Edits to an antibody Fv modelled against a hydrogenase formation chaperone

The target was a HypC/HybG/HupF family hydrogenase formation chaperone from Gammaproteobacteria.

Target sequence: MCFATPEQVVALGPGFAMIERGGERLPILLHLLDEPVGLGDWLAVQAQRYAVAKLSDGEAQELLDLYQQIDRHLLYQDGVVE

Starting Fv, numbered sequentially along each chain: VH: DVQLQESGPSLVKPSQTLSLTCSVTGDSIANGGWSWIRKFPGNRLEYMGYVYDDEIKYYNPSLKSRISITRDTSKNQYYLDLNSVTTEDTATYYCANMMLTYWGQGTLVTVSA VL: DIVLTQSPATLSVTPGNSVSLSCRASQSITNALHWYQQKSHESPRLLIKAASIRESGIPSRFSGSGSGTDFTLSINSVETEDFGMYFCQQSTNYTSTFGGGTKLEIK

All structures and outcomes below were computed predictions, and none was tested by experiment.

Mutant 1. Bearing heavy Y50V and light N93V, the binder was predicted to bind far less strongly than the starting design, which remained the template. Heavy Y50 had rested against target F16 and L29, while light N93 had contacted target L30 and L33 and hydrogen-bonded to the backbone of L33 and E35. The mutant could not be placed reliably. Valine has neither an aromatic ring nor a polar side chain, so either edit could have been responsible.

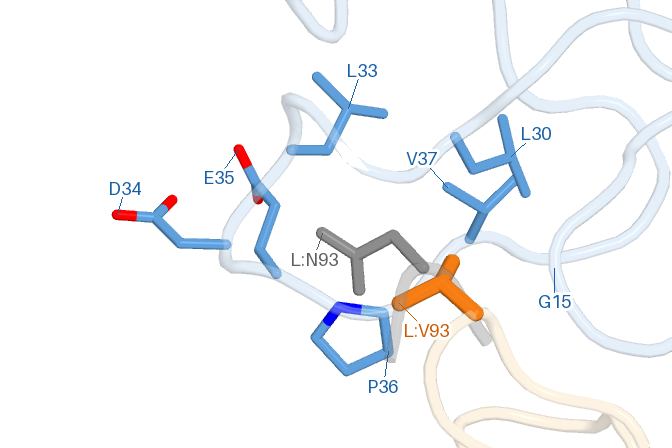
Light N93V, with the old side chain in gray, the new one in orange and target residues, including L30, L33 and E35, in blue. The close-ups each come from a single predicted structure, whose polar contacts are dashed; the text goes by what most predictions agree on, which may be fewer bonds.

Mutant 2. Relative to the template, light T92N with light N93R was expected to bind worse, and the pair was dropped. Light T92 had touched target P36 and shared a main-chain hydrogen bond with target G15. No dependable complex was obtained, leaving the fate of these contacts, and those of light N93, unknown.

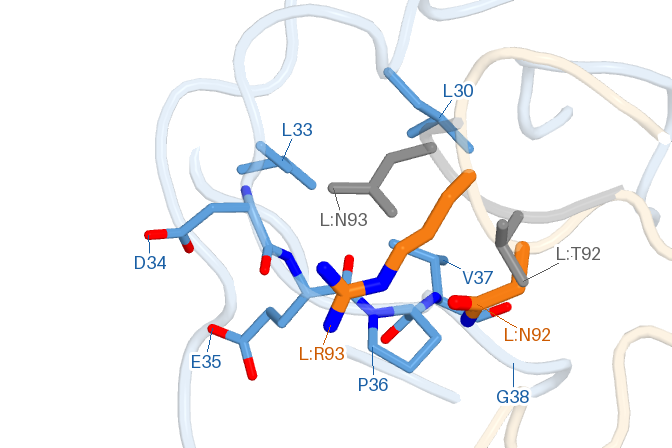
Light N93R and T92N, overlaid on the template's pose near target L30, L33, E35 and P36.

Mutant 3. When light S91P and T92S were introduced, predicted affinity roughly held, and the template was kept. Light P91 contacted target L12 as well as G13, and light S92 preserved the main-chain bond to target G15 but lost P36. Light H34 gained a hydrogen bond to the target backbone as light T30 lost one, so gains and losses may have cancelled.

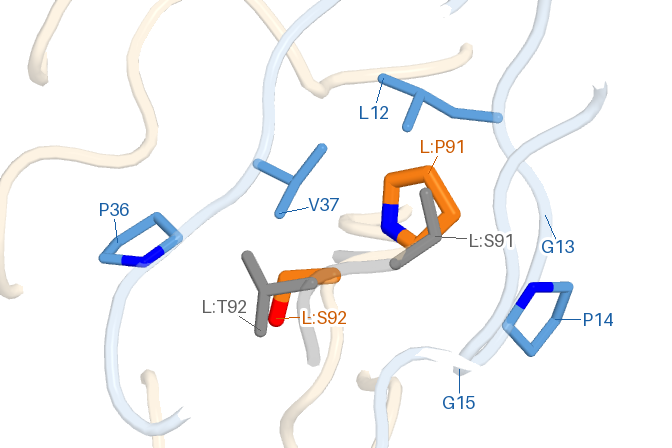
Light S91P and T92S beside target L12, G13, G15 and P36.

Mutant 4. With heavy K57I, heavy Y58W and light T95S, modelled binding outperformed that of the template, and all three edits were carried forward. None of the old residues had made a steady contact. Heavy W58 now lay against target P14, light S95 grazed it, and heavy I57 remained uninvolved. Light N93 gained hydrogen bonds to target G15 and V37, although heavy Y47 and light T30 lost contacts. An indole offers a broad face to a proline ring, which made W58 a plausible contributor, but its effect was not isolated.

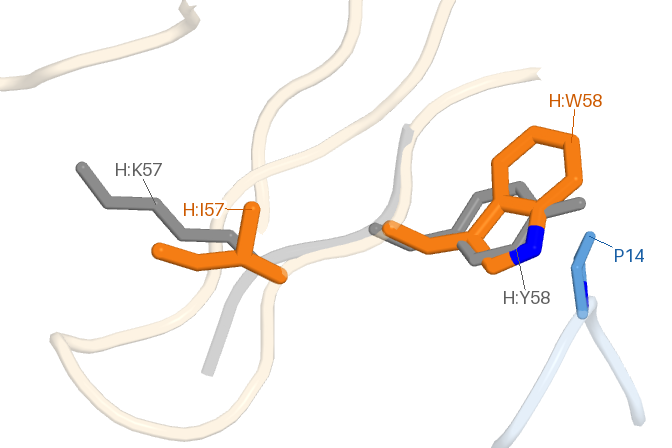
Heavy Y58W and K57I with target P14, the earlier binder overlaid on the mutant's pose.

Mutant 5. The interaction between the target and the heavy I56D, M99Q mutant was predicted to suffer, and neither edit was kept. Heavy I56 had spanned target P27, L29 and R49, whereas D56 retained only L29 and hydrogen-bonded to target Y50. Heavy residue 99 shifted from target F16 to M18. Heavy Y52 gained contacts, but heavy E55 lost its salt bridge to target R49. Polar side chains probably suited these largely hydrophobic patches poorly.

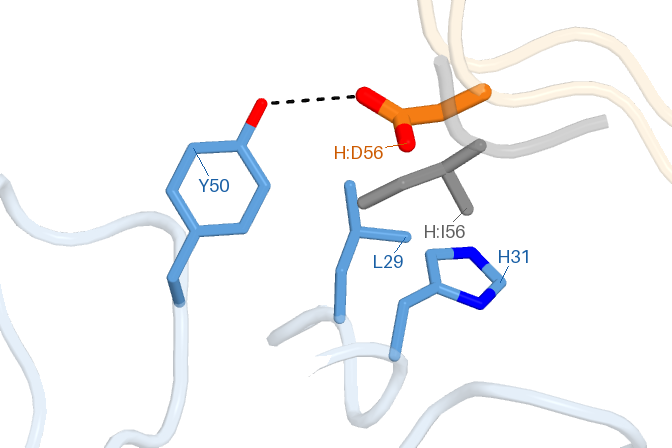
Heavy I56D with target L29, H31 and Y50, the earlier binder overlaid on the mutant's pose.

Mutant 6. Heavy Y52N and light T92I within the binding region strongly disfavored predicted binding and were discarded. Heavy Y52 had leaned on target P27, while light T92 had only brushed target L12, G13 and P14. The mutant's placement was uncertain. Loss of the aromatic contact and crowding by isoleucine were both possible causes.

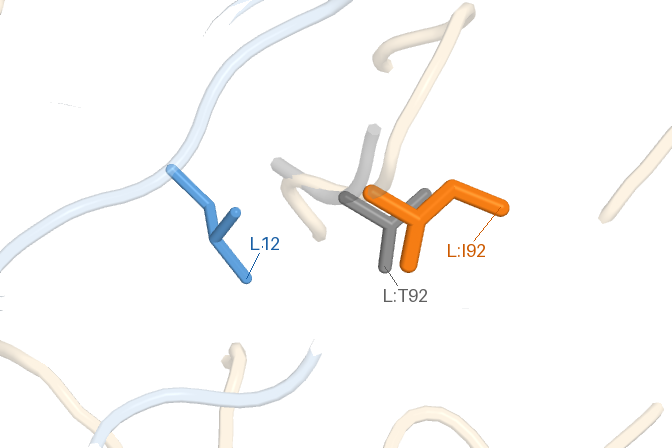
Light T92I, overlaid on the template's pose near target L12.

Mutant 7. Bearing light S91A and Y94N, the binder was predicted to bind less strongly, so the template stood. Light A91 touched target G13 and P14 but lacked serine's hydrogen bond to the backbone of target L12. Light N94 gave up tyrosine's contact with target P36 and merely skimmed target G15 and H31. These losses, with that of the light N93 contacts to target V37, apparently outweighed new backbone bonds from light T92 and N93.

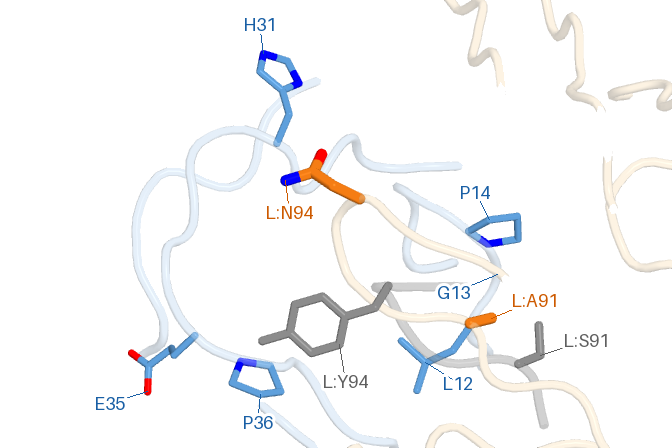
Light S91A and Y94N beside target L12, G13, P14, H31 and P36.

Mutant 8. Relative to the template, heavy M99I with light N93K was expected to bind better, and this mutant became the template. Heavy I99 kept the contact with target F16. Light K93 still engaged target G15, L30, E35 and V37, but exchanged a backbone hydrogen bond at V37 for one at L33. Heavy M98 gained target P27, and light Y94 lost target P36. Lysine's amine may have suited the backbone carbonyls of this acidic loop, although the two edits were not separated.

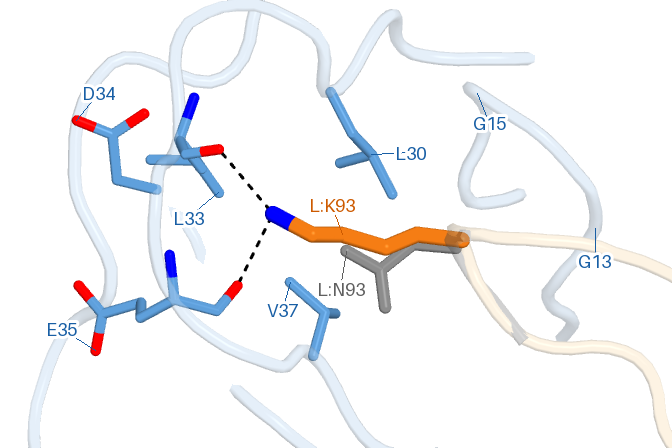
Light N93K among target G15, L30, L33, E35 and V37.

Mutant 9. When heavy I99P, light N31Y and light A32L were introduced, predicted affinity fell sharply, and the template was retained. Heavy I99 had contacted target F16, light N31 had contacted target L39, and light A32 had just reached target L12 and L39. No reliable binding mode emerged. Proline may have distorted CDR-H3, or the larger light-chain residues may have lacked room.

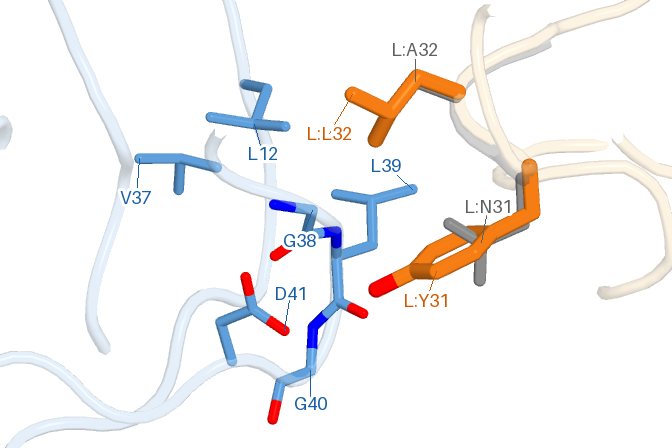
Light N31Y and A32L, overlaid on the template's pose near target L12, G38 and L39.

Mutant 10. With light N31F and S95W, modelled binding fell far short of the template's, and both edits were dropped. Large aromatic groups replaced small polar ones next to target L39 and P14, respectively. Steric interference was plausible at either site, but the complex was too uncertain to show it.

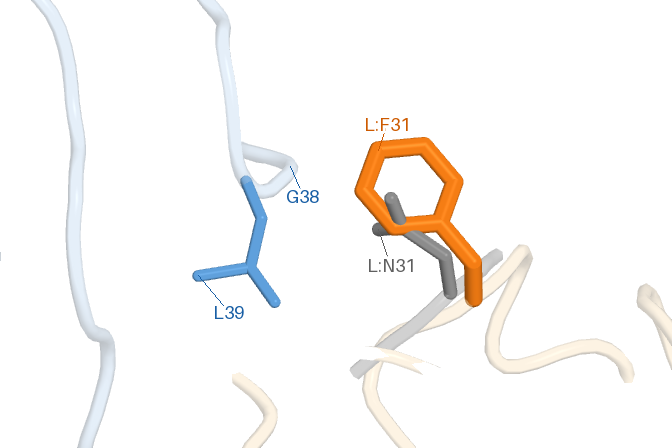
Light N31F, overlaid on the template's pose near target G38 and L39.

Mutant 11. The interaction between the target and the heavy D53Q, light K93N mutant was predicted to suffer, leaving the template unchanged. Heavy D53 had formed a salt bridge with target R49, whereas the neutral glutamine found no steady partner. Light N93 again bonded to the backbone of target V37 instead of L33. The heavy M98 contact with target P27 and the light S91 bond to target L12 also disappeared. Removing either charge could have contributed.

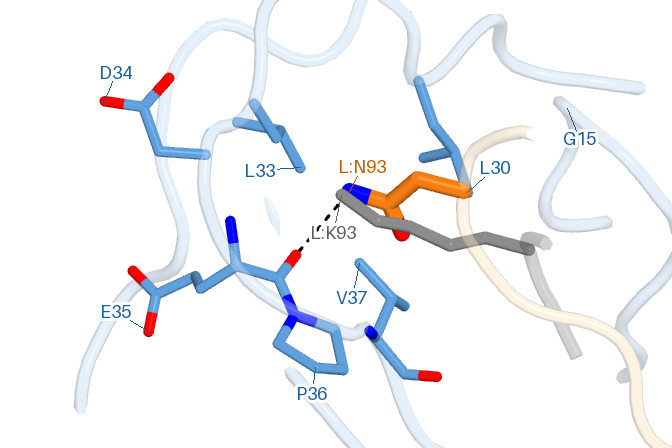
Light K93N among target G15, L30, L33, E35 and V37.

Mutant 12. Heavy G32D and light A32T within the binding region favored predicted binding, and both entered the template. Light T32 settled against target L39, which alanine had scarcely reached. Heavy G32 had made no steady contact, whereas D32 grazed target M18, and heavy M98 also gained contact with M18. The benefit may have come from modestly fuller packing at either site.

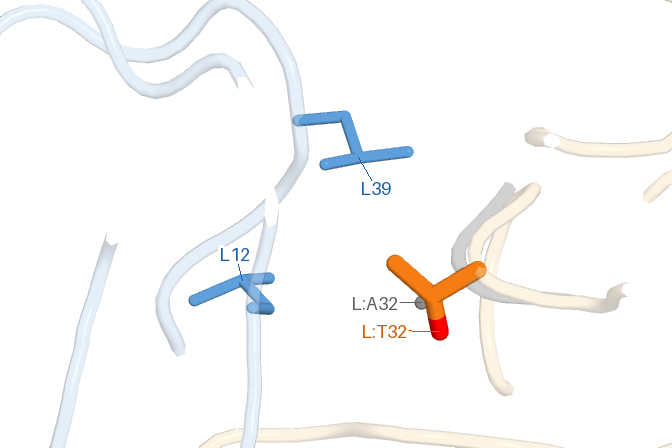
Light A32T beside target L12 and L39.

Mutant 13. Bearing heavy W58N and I99M, the binder was predicted to bind far less strongly and was set aside. Heavy N58 still touched target P14, and heavy M99 added target A11 to F16 and M18, so the local contacts did not explain the size of the drop. Heavy E55, however, lost its hold on target L29 and Y50, suggesting that CDR-H2 was less well seated.

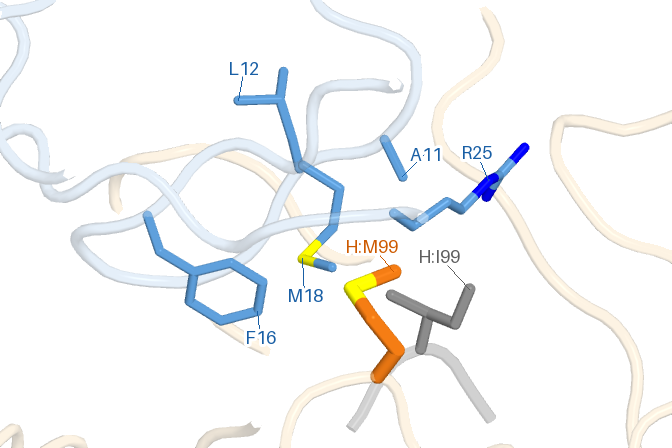
Heavy I99M among target A11, F16 and M18.

Mutant 14. Relative to the template, light S95K with light S96G was expected to bind far worse and was not adopted. Light residue 95 remained in marginal contact with target P14, while glycine kept only a trace of the light S96 packing on that proline. Light T32 and S91 gained contact with target L12, but heavy E55 again lost target L29 and Y50. Looser enclosure of target P14 may have unsettled the wider interface.

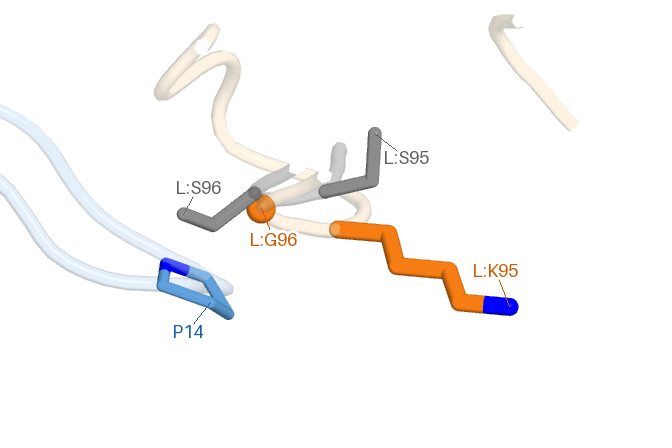
Light S96G and S95K beside target P14.

Mutant 15. When heavy D32Q, heavy D53S and light S91K were introduced, predicted affinity fell steeply, and the template stood. The old residues had respectively grazed target M18, paired with target R49 and hydrogen-bonded to the backbone of target L12. Without a trustworthy model of the complex, a lost salt bridge and crowding by lysine remained conjectures.

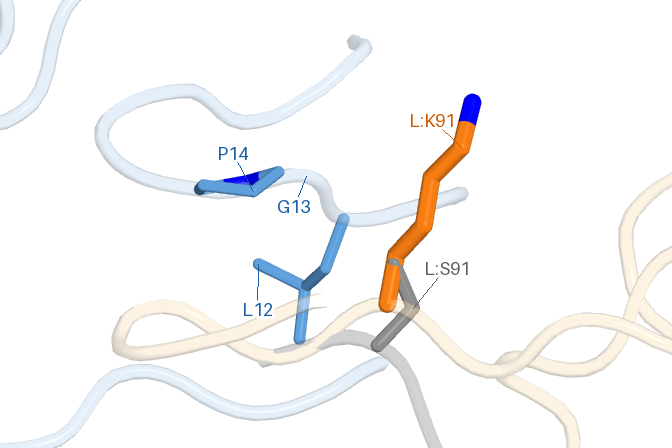
Light S91K beside target L12, G13 and P14.

The best design overall was mutant 12, which was predicted to bind far better than the starting Fv. It carried heavy G32D, K57I, Y58W and M99I, and light A32T, N93K and T95S.

Final sequence: VH: DVQLQESGPSLVKPSQTLSLTCSVTGDSIANDGWSWIRKFPGNRLEYMGYVYDDEIIWYNPSLKSRISITRDTSKNQYYLDLNSVTTEDTATYYCANMILTYWGQGTLVTVSA VL: DIVLTQSPATLSVTPGNSVSLSCRASQSITNTLHWYQQKSHESPRLLIKAASIRESGIPSRFSGSGSGTDFTLSINSVETEDFGMYFCQQSTKYSSTFGGGTKLEIK

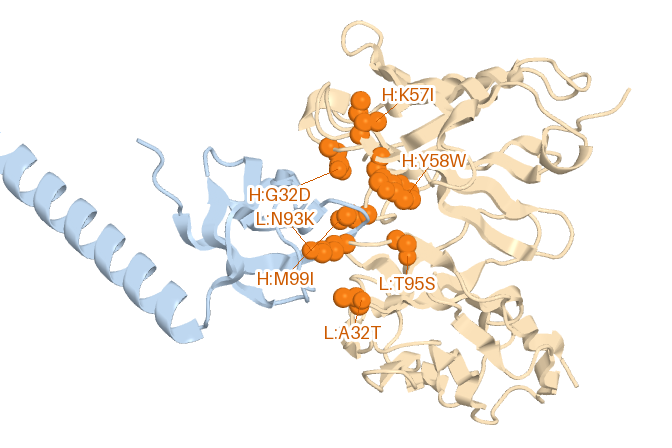
The final complex, with the target in pale blue, the binder in pale orange and side chains that differ from the start as orange spheres.

Because edits were always made in combination, preferences at single positions were inferred. The predictions favored aromatic and aliphatic cover for the target's hydrophobic surface: heavy Y50 and W58 around target P14, heavy Y52 and I56 over the target P27 and L29 patch, and heavy M98 and I99 on target F16 and M18. They also favored acidic residues at heavy 53 and 55 opposite target R49, and lysine at light 93 against the backbone of target L33 and E35. Elsewhere on the light chain, compact residues were preferred, with T32 at target L39, S91 at target L12, and S95 and S96 near target P14, although proline at light 91 was tolerated alongside T92S. The predictions disfavored combinations that removed the heavy-chain aromatics or the charge at heavy 53, made heavy 56 and 99 polar, placed proline at heavy 99 or glycine at light 96, or added bulky side chains at light 31, 32, 91 or 95.